The target was the bacterial putative hydrolase YdeN, and the binder was a nanobody, numbered sequentially along its chain.

Target sequence: MTKQVYIIHGYRASSTNHWFPWLKKRLLADGVQADILNMPNPLQPRLEDWLDTLSLYQHTLHENTYLVAHSLGCPAILRFLEHLQLRKQLGGIILVSGFAKSLPTLQMLDEFTQGSFDHQKIIESAKHRAVIASKDDQIVPFSFSKDLAQQIDAALYEVQHGGHFLEDEGFTSLPIVYDVLTSYFSKETR

Starting nanobody: QVQLVESGGGLVQAGGSLTLSCVASGRLSSSNVMGWFRQAPGKEREFVAAITSRYGATNYADSVKGRFTISRDDAKNTVYLQMNSLKPEETAVYYCAALVFGPGYGESSDDTYWGQGTQVTVSS

Predicted complex (target, then binder):
């Protein structure tokens, strides 16, 4: 079964931003199916709208599917996975600058993190789980990503000078995401 | 009480067109996502197309992109599937589906509801 990657952007972003096009291009060159989702109204995001968009893809998910999310995309896919009907575990999830609680500087996004997450449901939803976080992230404190990794039993990948992994910070590629993905691919029978 | 009712199926020559309709009733008339699936004899049900209720975002199976169009008329609680340039391999029972999210507080369930299906036969 062909490997499949969906890339989910964050607040105020689109499918053309940051390292998302680079990752898609790299994966396609390897014969891996890859799509960057266009999340609705990213300047004024609403959880229900983002869950609806994710649900457009619900039936395409399988054991060789990987979700790669950035920033707000992280709690969005975690909320989606809480509600997903189980058939088979996904291949994996990779959460870049992931968080699961209110951001001090972006409280207008709180509906994505209100209430507790069902950590056990999330753990059961994916075979591989990773959080990639930068020590100097000024939007998502590193400790929030570290806490999330512990809560969902995920591997934590620390970057010293990644910022928030934005193109304005120089991140038009992000090889660590590709390396983590390909490590997961090599653990699976094709 | 609550229903999805498909119509518009039938026999069509290869290269022809059909429009399927699906009317939702009860709580399904406010479904967040509606879509179409199909099941050919001896095969598993497969995704065809889906659409969101509020802003009309769509997703299509690769095999139908450019030939099929999903649309929604909220005033009539109806979802349409316009099928153009039909191929014999698209012979199947076509099912309307509605995804209803559970309450966002204290309950964590999503239900997919299915219609009874409408037969589409594409003759060569």
């Amino acid at each position: 079964m062909t490997k499949q990657v969906y890339i989910i952007h964050g607040y105020r972003a689109s499918s053309t931003n940051h390292w998302f096009p680079w990752l898609k291009k790299r994966l396609l060159a390897d014969g891996v199916q890859a799509d960057i989702l266009n999340m609705p109204n990213p300047l004024q995001p609403r959880l229900e709208d983002w869950l609806d968009t994710l649900s457009l893809y619900q039936h395409t998910l399988h054991e060789n599917t990987y979700l790669v999310a950035h920033s707000l995309g992280c709690p969005a896919i975690l909320r989606f996975l809480e509600h997903l009907q189980l058939r088979k575990q996904l291949g994996g999830i990779i959460l870049v600058s992931g968080f699961a609680k209110s951001l001090p500087t972006l409280q207008m996004l709180d509906e994505f993190t209100q209430g507790s997450f069902d950590h056990q449901k999330i753990i059961e939803s994916a075979k591989h789980r990773a959080v990639i976080a930068s020590k100097d992230d000024q939007i998502v404190p590193f400790s929030f990503s570290k806490d999330l990794a512990q809560q969902i039993d995920a591997a934590l990948y620390e970057v010293q000078h990644g910022g928030h992994f934005l193109e304005d910070e120089g991140f038009t590629s992000l090889p660590i995401v590709y390396d983590v993905l390909t490590s997961y691919f090599s653990k699976e029978t094709r | 009480q609550v229903q999805l009712v498909e119509s518009g199926g039938g026999l069509v020559q290869a290269g022809g067109s059909l429009t399927l309709s699906c009317v939702a009733s009860g709580r399904l008339s406010s479904s967040n996502v509606m879509g179409w699936f199909r099941q050919a004899p001896g095969k598993e049900r497969e995704f065809v197309a889906a659409i969101t209720s509020r802003y009309g975002a769509t997703n299509y199976a690769d095999s139908v992109k450019g030939r099929f169009t999903i649309s929604r008329d909220d005033a009539k609680n109806t979802v349409y599937l316009q099928m153009n340039s039909l191929k014999p391999e698209e012979t199947a029972v076509y099912y309307c589906a509605a995804l209803v999210f559970g309450p966002g507080y204290g309950e964590s369930s999503d239900d997919t509801y299915w219609g009874q299906g409408t037969q589409v036969t594409v003759s060569s």

All structures and changes in binding described here were predicted by computation, and none was checked by experiment.

## Design 1: Leu99Phe

Leu99, in the binder's CDR3, only grazed the target's Ser55 and Gln58. The prediction was that Leu99Phe strengthened binding, and this design became the baseline. The new ring rested against the target's His59, although the binder's Phe101 lost contact with the target's Asp52. The larger, flat side chain probably reached a surface that leucine could not cover.

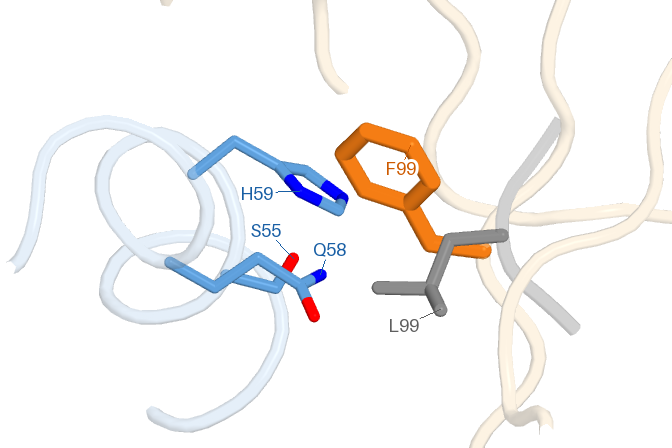
Leu99Phe near the target's Ser55, Gln58 and His59, with the old side chain in gray, the new one in orange and target residues in blue. Only one of the repeated predictions is pictured each time, with dashes for its possible hydrogen bonds; the text counts only contacts that most of the models share.

## Design 2: Asn59Asp

Asn59, in the binder's CDR2, hydrogen-bonded to the backbone of the target's Leu56 and lay against Leu56 and Tyr57. In the model, Asn59Asp left the binder far worse at binding than the baseline. No reliable pose emerged, so there were no new contacts to interpret. Aspartate has nearly the shape of asparagine but cannot donate a hydrogen bond, and it may have put an unpartnered charge beside a backbone carbonyl.

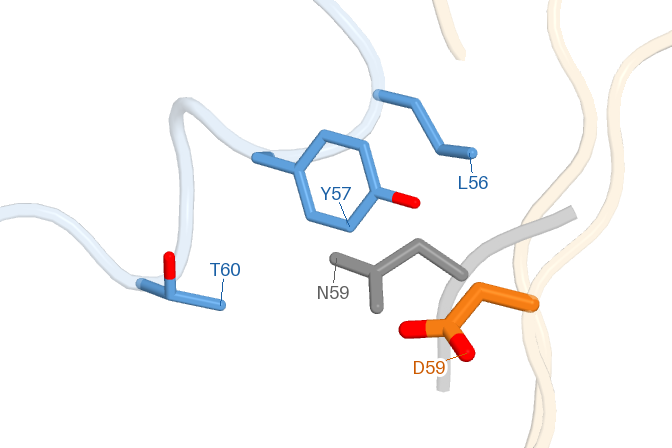
Asn59Asp with the target's Leu56, Tyr57 and Thr60.

## Design 3: Ser109Asn

The binder's Ser109, in CDR3, made only glancing contact with the target's Gln85. With Ser109Asn, the complex was expected to be about as stable as before, and the edit was not kept. Asn109 formed a backbone-to-backbone hydrogen bond with the target's His83. That bond did not involve the new side chain and brought no evident net gain.

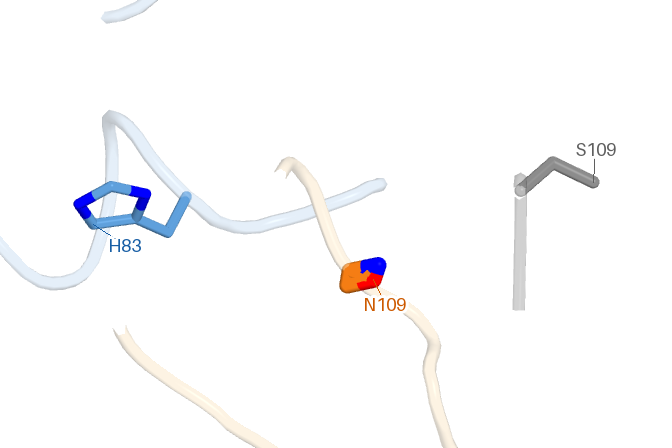
Ser109Asn near the target's His83, with the old binder laid onto the new pose.

## Design 4: Thr112Ser

Thr112, toward the end of the binder's CDR3, brushed the target's His59. Carrying Thr112Ser, the binder was predicted to bind worse than the baseline. Serine made the same faint contact, so the contacts did not explain the loss. Threonine's extra methyl group may have helped hold the loop in shape.

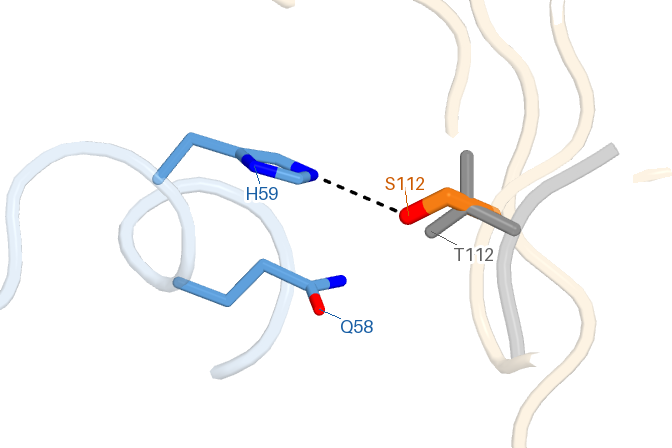
Thr112Ser beside the target's Gln58 and His59.

## Design 5: Tyr55Arg

The binder's Tyr55, in CDR2, lay across the target's Pro40, Asn41 and Asp49. Tyr55Arg was computed to weaken binding greatly. Arginine retained only the Pro40 contact and formed no salt bridge with Asp49. The binder's Arg54 gained contact with the target's Glu48, but in CDR1, Asn32 lost its hydrogen bond to Glu48, and both Asn32 and Val33 lost their packing against the target's Asp52. This patch seemed to suit a broad ring better than a flexible, charged chain, despite the acidic residues nearby.

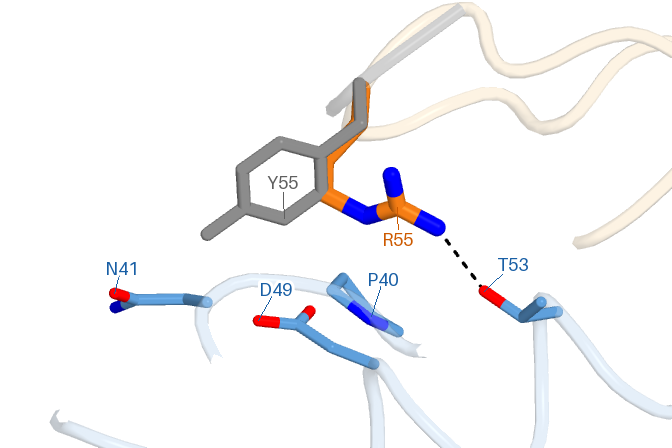
Tyr55Arg among the target's Pro40, Asn41, Asp49 and Thr53.

## Design 6: Asn59Tyr

This edit again replaced the binder's Asn59, which sat against the target's Leu56 and Tyr57 and bonded to the Leu56 backbone. In the model, Asn59Tyr made the nanobody a much poorer binder than the baseline. The variant could not be placed on the target with confidence. Tyrosine was probably too large to reproduce the short hydrogen bond. Taken with the aspartate result, this suggested a need for both the size of asparagine and its donor group.

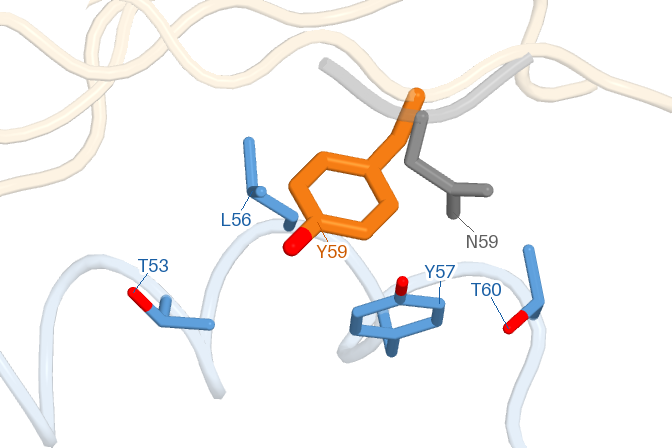
Asn59Tyr laid onto the earlier design's pose, with the target's Thr53, Leu56, Tyr57 and Thr60.

## Design 7: Tyr55Gly

Here the binder's Tyr55, which covered the target's Pro40, Asn41 and Asp49, lost its side chain altogether. With Tyr55Gly, the complex was expected to be less stable. Glycine had no consistent contact with the target, and the binder's framework residue Phe47 came away from the target's His59 and Thr60. Other contacts appeared, from the binder's Phe101 to the target's Phe80 and Leu84 and from the binder's Thr112 to His59, but they apparently did not compensate. Both edits at this position pointed to the ring as an anchor.

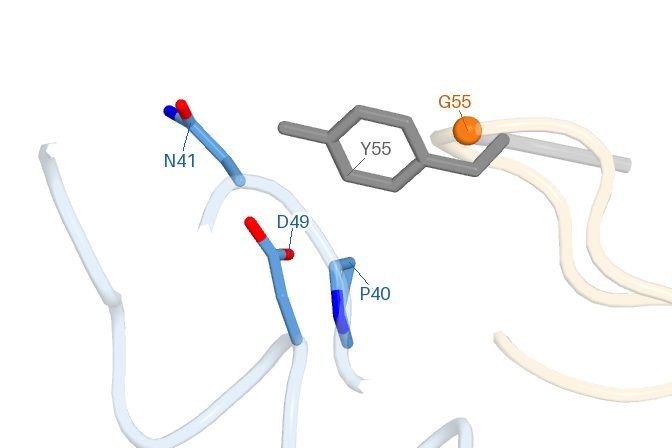
Tyr55Gly with the target's Pro40, Asn41 and Asp49.

## Design 8: Ile51Phe

Ile51, in the binder's CDR2, had only marginal contact with the target's Leu56. Carrying Ile51Phe, the binder was predicted to bind far worse than the baseline. Phenylalanine came no more into contact with Leu56, and the binder's Asn32 lost its hydrogen bond to the target's Glu48. This position usually points into a nanobody's core, so the bulkier ring may have disturbed the neighbouring loops from within.

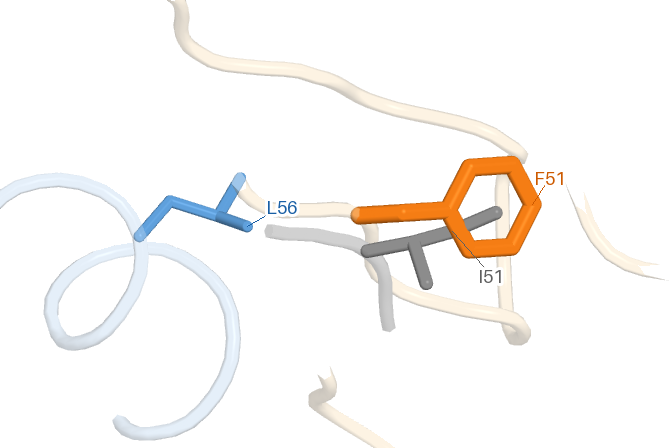
Ile51Phe near the target's Leu56.

## Design 9: Phe101Tyr

In the baseline, the binder's Phe101, in CDR3, rested against the target's His83. The prediction was that Phe101Tyr left binding essentially unchanged, and it was not carried forward. Tyrosine lay against the target's Ser55 instead. One contact seemed to have been traded for another, with no hydrogen bond to reward the added hydroxyl.

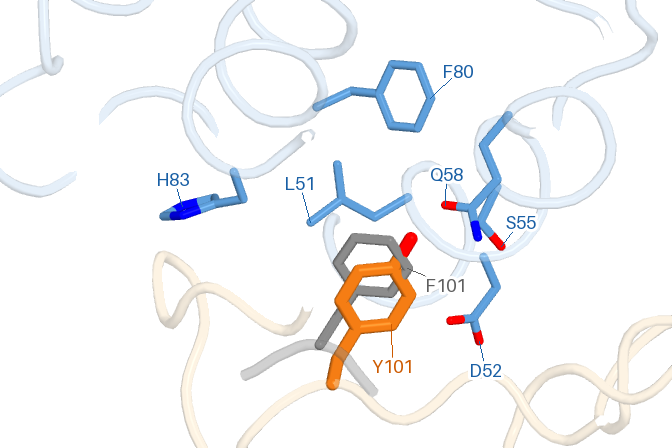
Phe101Tyr among the target's Leu51, Asp52, Ser55, Gln58, Phe80 and His83.

## Design 10: Tyr105Glu

The binder's Tyr105, in CDR3, had no lasting contact with the target. In the model, Tyr105Glu left the binder neither better nor worse at binding, and the baseline stood. Glutamate also stayed clear of the target. Distance from the interface probably explained why so drastic a change in chemistry mattered so little.

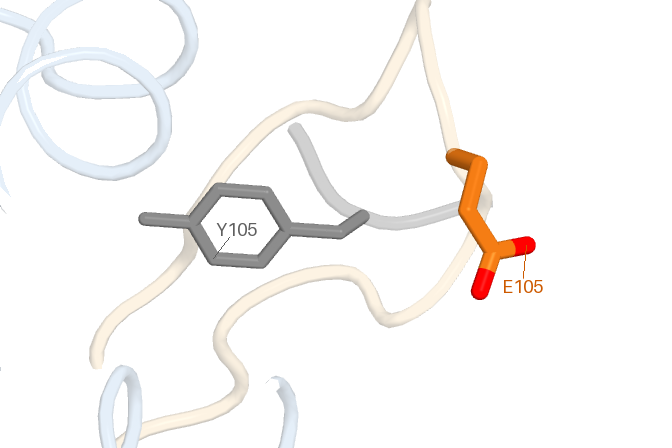
Tyr105Glu, with the old binder laid onto the new pose and no target residue close enough to be drawn.

## Design 11: Asp110Ser

Asp110, in the binder's CDR3, lightly touched the target's Gln85. With Asp110Ser, the complex was expected to be more stable, and this design, which also carried Leu99Phe, became the baseline. Ser110 made a backbone-to-backbone hydrogen bond with the target's His83, and the binder's Ser109 settled against Gln85. A smaller, uncharged residue may have let the loop lie closer to the target. A similar bond had brought no gain in design 3, so the bond alone might not have been the whole explanation.

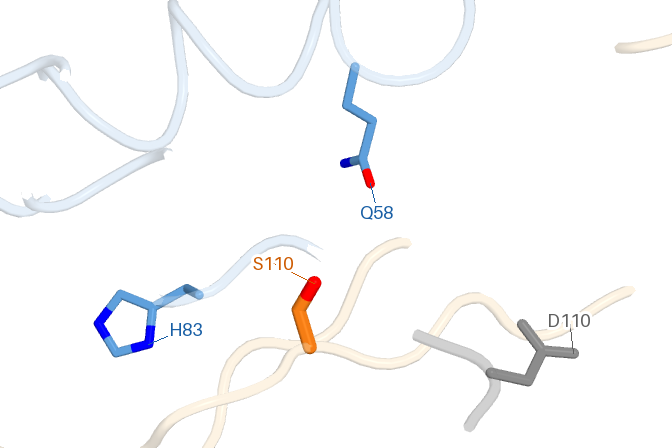
Asp110Ser near the target's Gln58 and His83, with the old binder laid onto the new pose.

## Design 12: Ala57Gly

The binder's Ala57, in CDR2, skimmed the target's Leu56. Carrying Ala57Gly, the binder was predicted to bind about as well as the baseline, and the edit was dropped. Glycine kept the same slight contact, which suggested that the methyl group had contributed little.

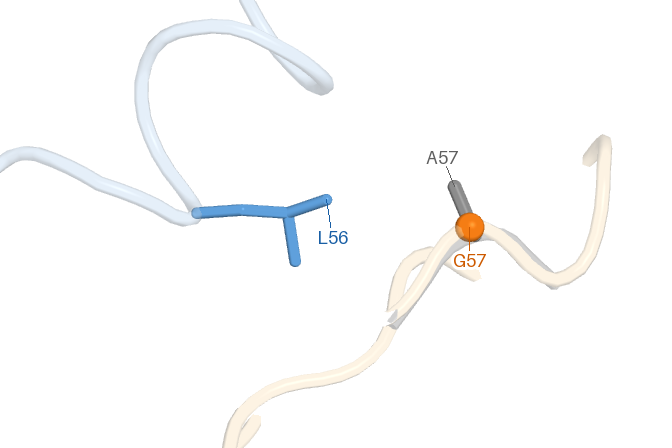
Ala57Gly beside the target's Leu56.

## Design 13: Phe101Ile

In the baseline as it now stood, the binder's Phe101 nestled against the target's Leu51, Ser55 and His83. Phe101Ile was computed to have little effect on binding and was not kept. Isoleucine held on to Leu51 and His83 and reached the target's Phe80 in place of Ser55. Since tyrosine had also been tolerated, this partly hydrophobic patch appeared to accept sizeable side chains of several shapes, aromatic or not.

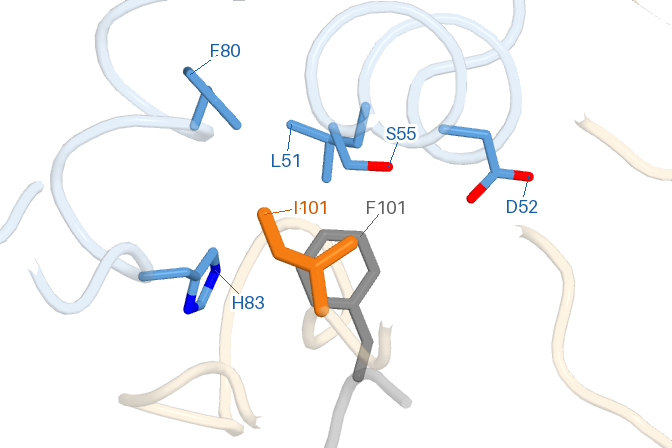
Phe101Ile among the target's Leu51, Asp52, Ser55, Phe80 and His83.

## Design 14: Phe99Asn

The binder's Phe99, introduced in design 1, lay against the target's Gln58 and His59. In the model, Phe99Asn left the binder worse at binding than the baseline. Asparagine found no steady partner, and the pose shifted. The binder's Val100 and Gly102 gained backbone hydrogen bonds to Gln58, and its Ser31 met the target's Glu48. However, the binder's Asn32 lost its hydrogen bonds to the target's Glu48 and Asp52, along with its packing on the latter. As with leucine, the smaller side chain seemed unable to stand in for the ring.

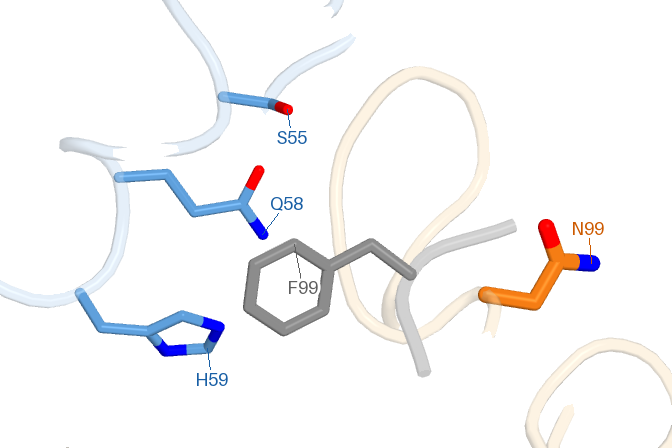
Phe99Asn with the target's Ser55, Gln58 and His59.

## Design 15: Ser109Tyr

Since design 11, the binder's Ser109 had rested against the target's Gln85. With Ser109Tyr, the complex was expected to be less stable. Tyrosine gave up the Gln85 contact and only brushed the target's His83. Asparagine had been tolerated here on the earlier baseline, so the ring may simply have been too bulky for this stretch of loop.

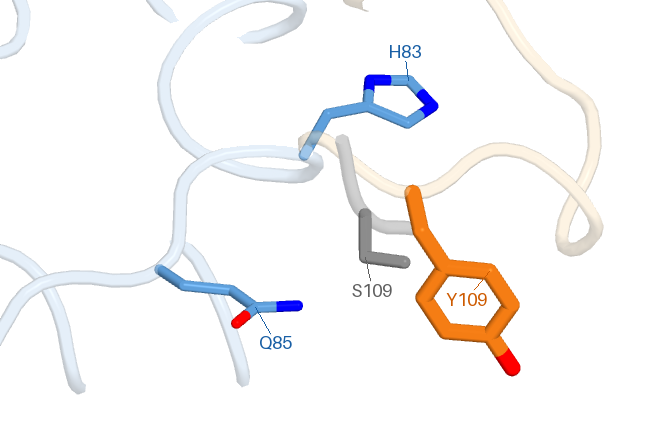
Ser109Tyr near the target's His83 and Gln85.

## Design 16: Ala50Gly

Ala50, at the start of the binder's CDR2, was just in touch with the target's Leu56. Carrying Ala50Gly, the binder was predicted to bind less well than the baseline. The faint Leu56 contact remained, so the contacts offered no explanation. Glycine may have loosened the strand supporting CDR2 or left a small cavity.

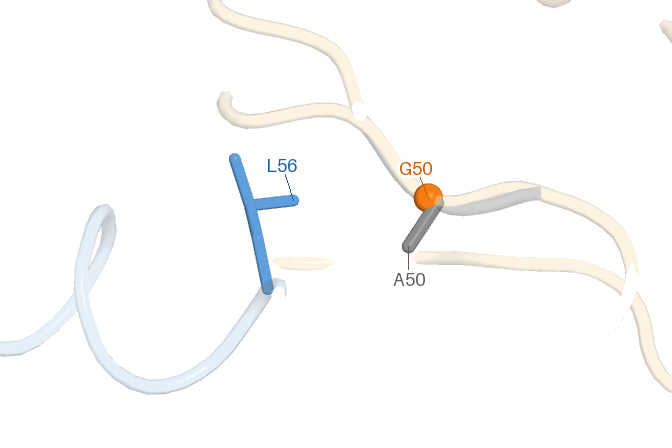
Ala50Gly near the target's Leu56.

## Design 17: Ser109Val

This edit also replaced the binder's Ser109, which sat against the target's Gln85. The prediction was that Ser109Val left binding about the same, and the baseline was retained. Valine lost Gln85 and grazed the target's His83, while a salt bridge appeared between the binder's framework residue Glu44 and the target's Arg87. Valine and tyrosine gave up the same contact with different results, which pointed to size as the likelier constraint, though the salt bridge may have offset a loss.

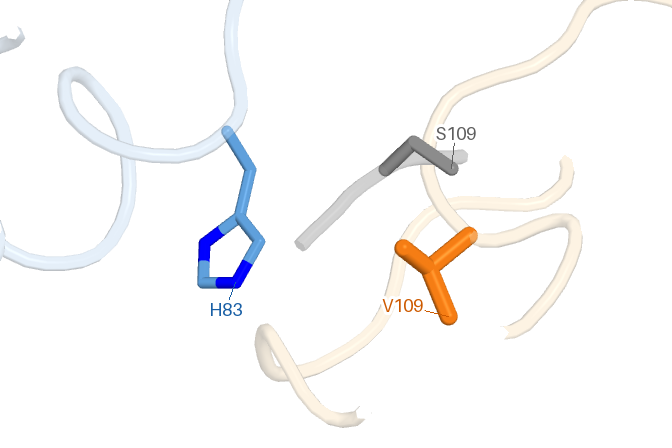
Ser109Val near the target's His83, with the old binder laid onto the new pose.

## Design 18: Val33Asn

The binder's Val33, in CDR1, leaned against the target's Asp52. In the model, Val33Asn left the binder far worse at binding than the baseline. Asn33 hydrogen-bonded to the target's Ser55 and to the backbone of Asp52, and it touched the target's Leu56. Next door, however, the binder's Asn32 lost its hydrogen bonds to the target's Glu48 and Asp52 and no longer lay against Asp52. The new bonds apparently came at the cost of more valuable ones.

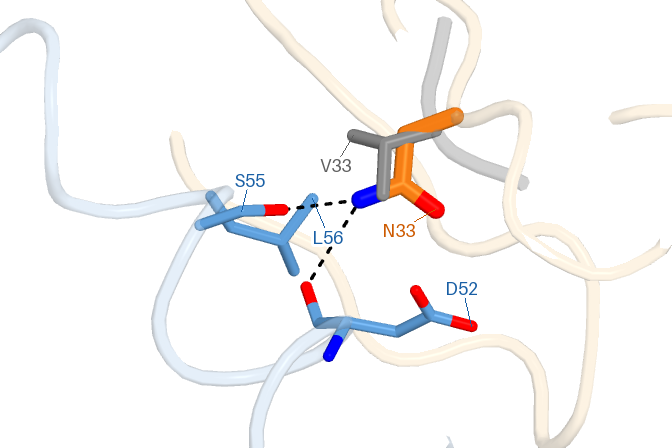
Val33Asn with the target's Asp52, Ser55 and Leu56.

## The final design

The best design overall was design 11, carrying Leu99Phe and Asp110Ser. It was predicted to bind far better than the starting nanobody, and its interface was modelled with confidence.

Final sequence: QVQLVESGGGLVQAGGSLTLSCVASGRLSSSNVMGWFRQAPGKEREFVAAITSRYGATNYADSVKGRFTISRDDAKNTVYLQMNSLKPEETAVYYCAAFVFGPGYGESSSDTYWGQGTQVTVSS

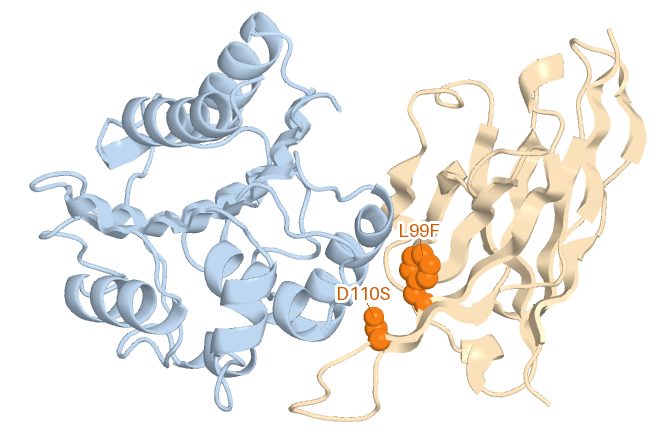
The whole final complex, with the target in pale blue, the binder in pale orange and the side chains that differ from the start as orange spheres.

## What the target wanted from a binder

The predictions favored a binder that gripped the target's mostly helical stretch from Glu48 to Thr60. In CDR1, they favored Asn32 hydrogen-bonded to the target's Glu48 and Asp52, with the small, nonpolar Val33 beside it. Every design that lost an Asn32 bond was predicted to bind worse.

In CDR2, they favored a small, neutral hydrogen-bond donor at the binder's position 59, facing the backbone of the target's Leu56, and an aromatic ring at position 55, over the target's Pro40 and Asp49. The binder's Thr52 lay against the target's Asp52 and Leu56, its Arg54 formed a salt bridge with Asp49, and its framework residues Phe37 and Phe47 met the target's His59 and Thr60, though none of these was edited.

In CDR3, the predictions favored an aromatic ring at the binder's position 99, against the target's Gln58 and His59, while phenylalanine, tyrosine and isoleucine all served at 101. Compact, uncharged residues suited 109 and 110, where the loop ran along the target's His83 and Gln85, and the binder's Ser108 added a backbone hydrogen bond to the target's Lys121. Binder positions 57 and 105 tolerated the edits tried.

The changes to avoid in the binder were charge or bulk at 59, removal of the rings at 55 and 99, a polar residue such as asparagine at 33, and large rings at 51 or 109. Trimming Ala50 or Thr112 also cost predicted binding, even though they hardly met the target.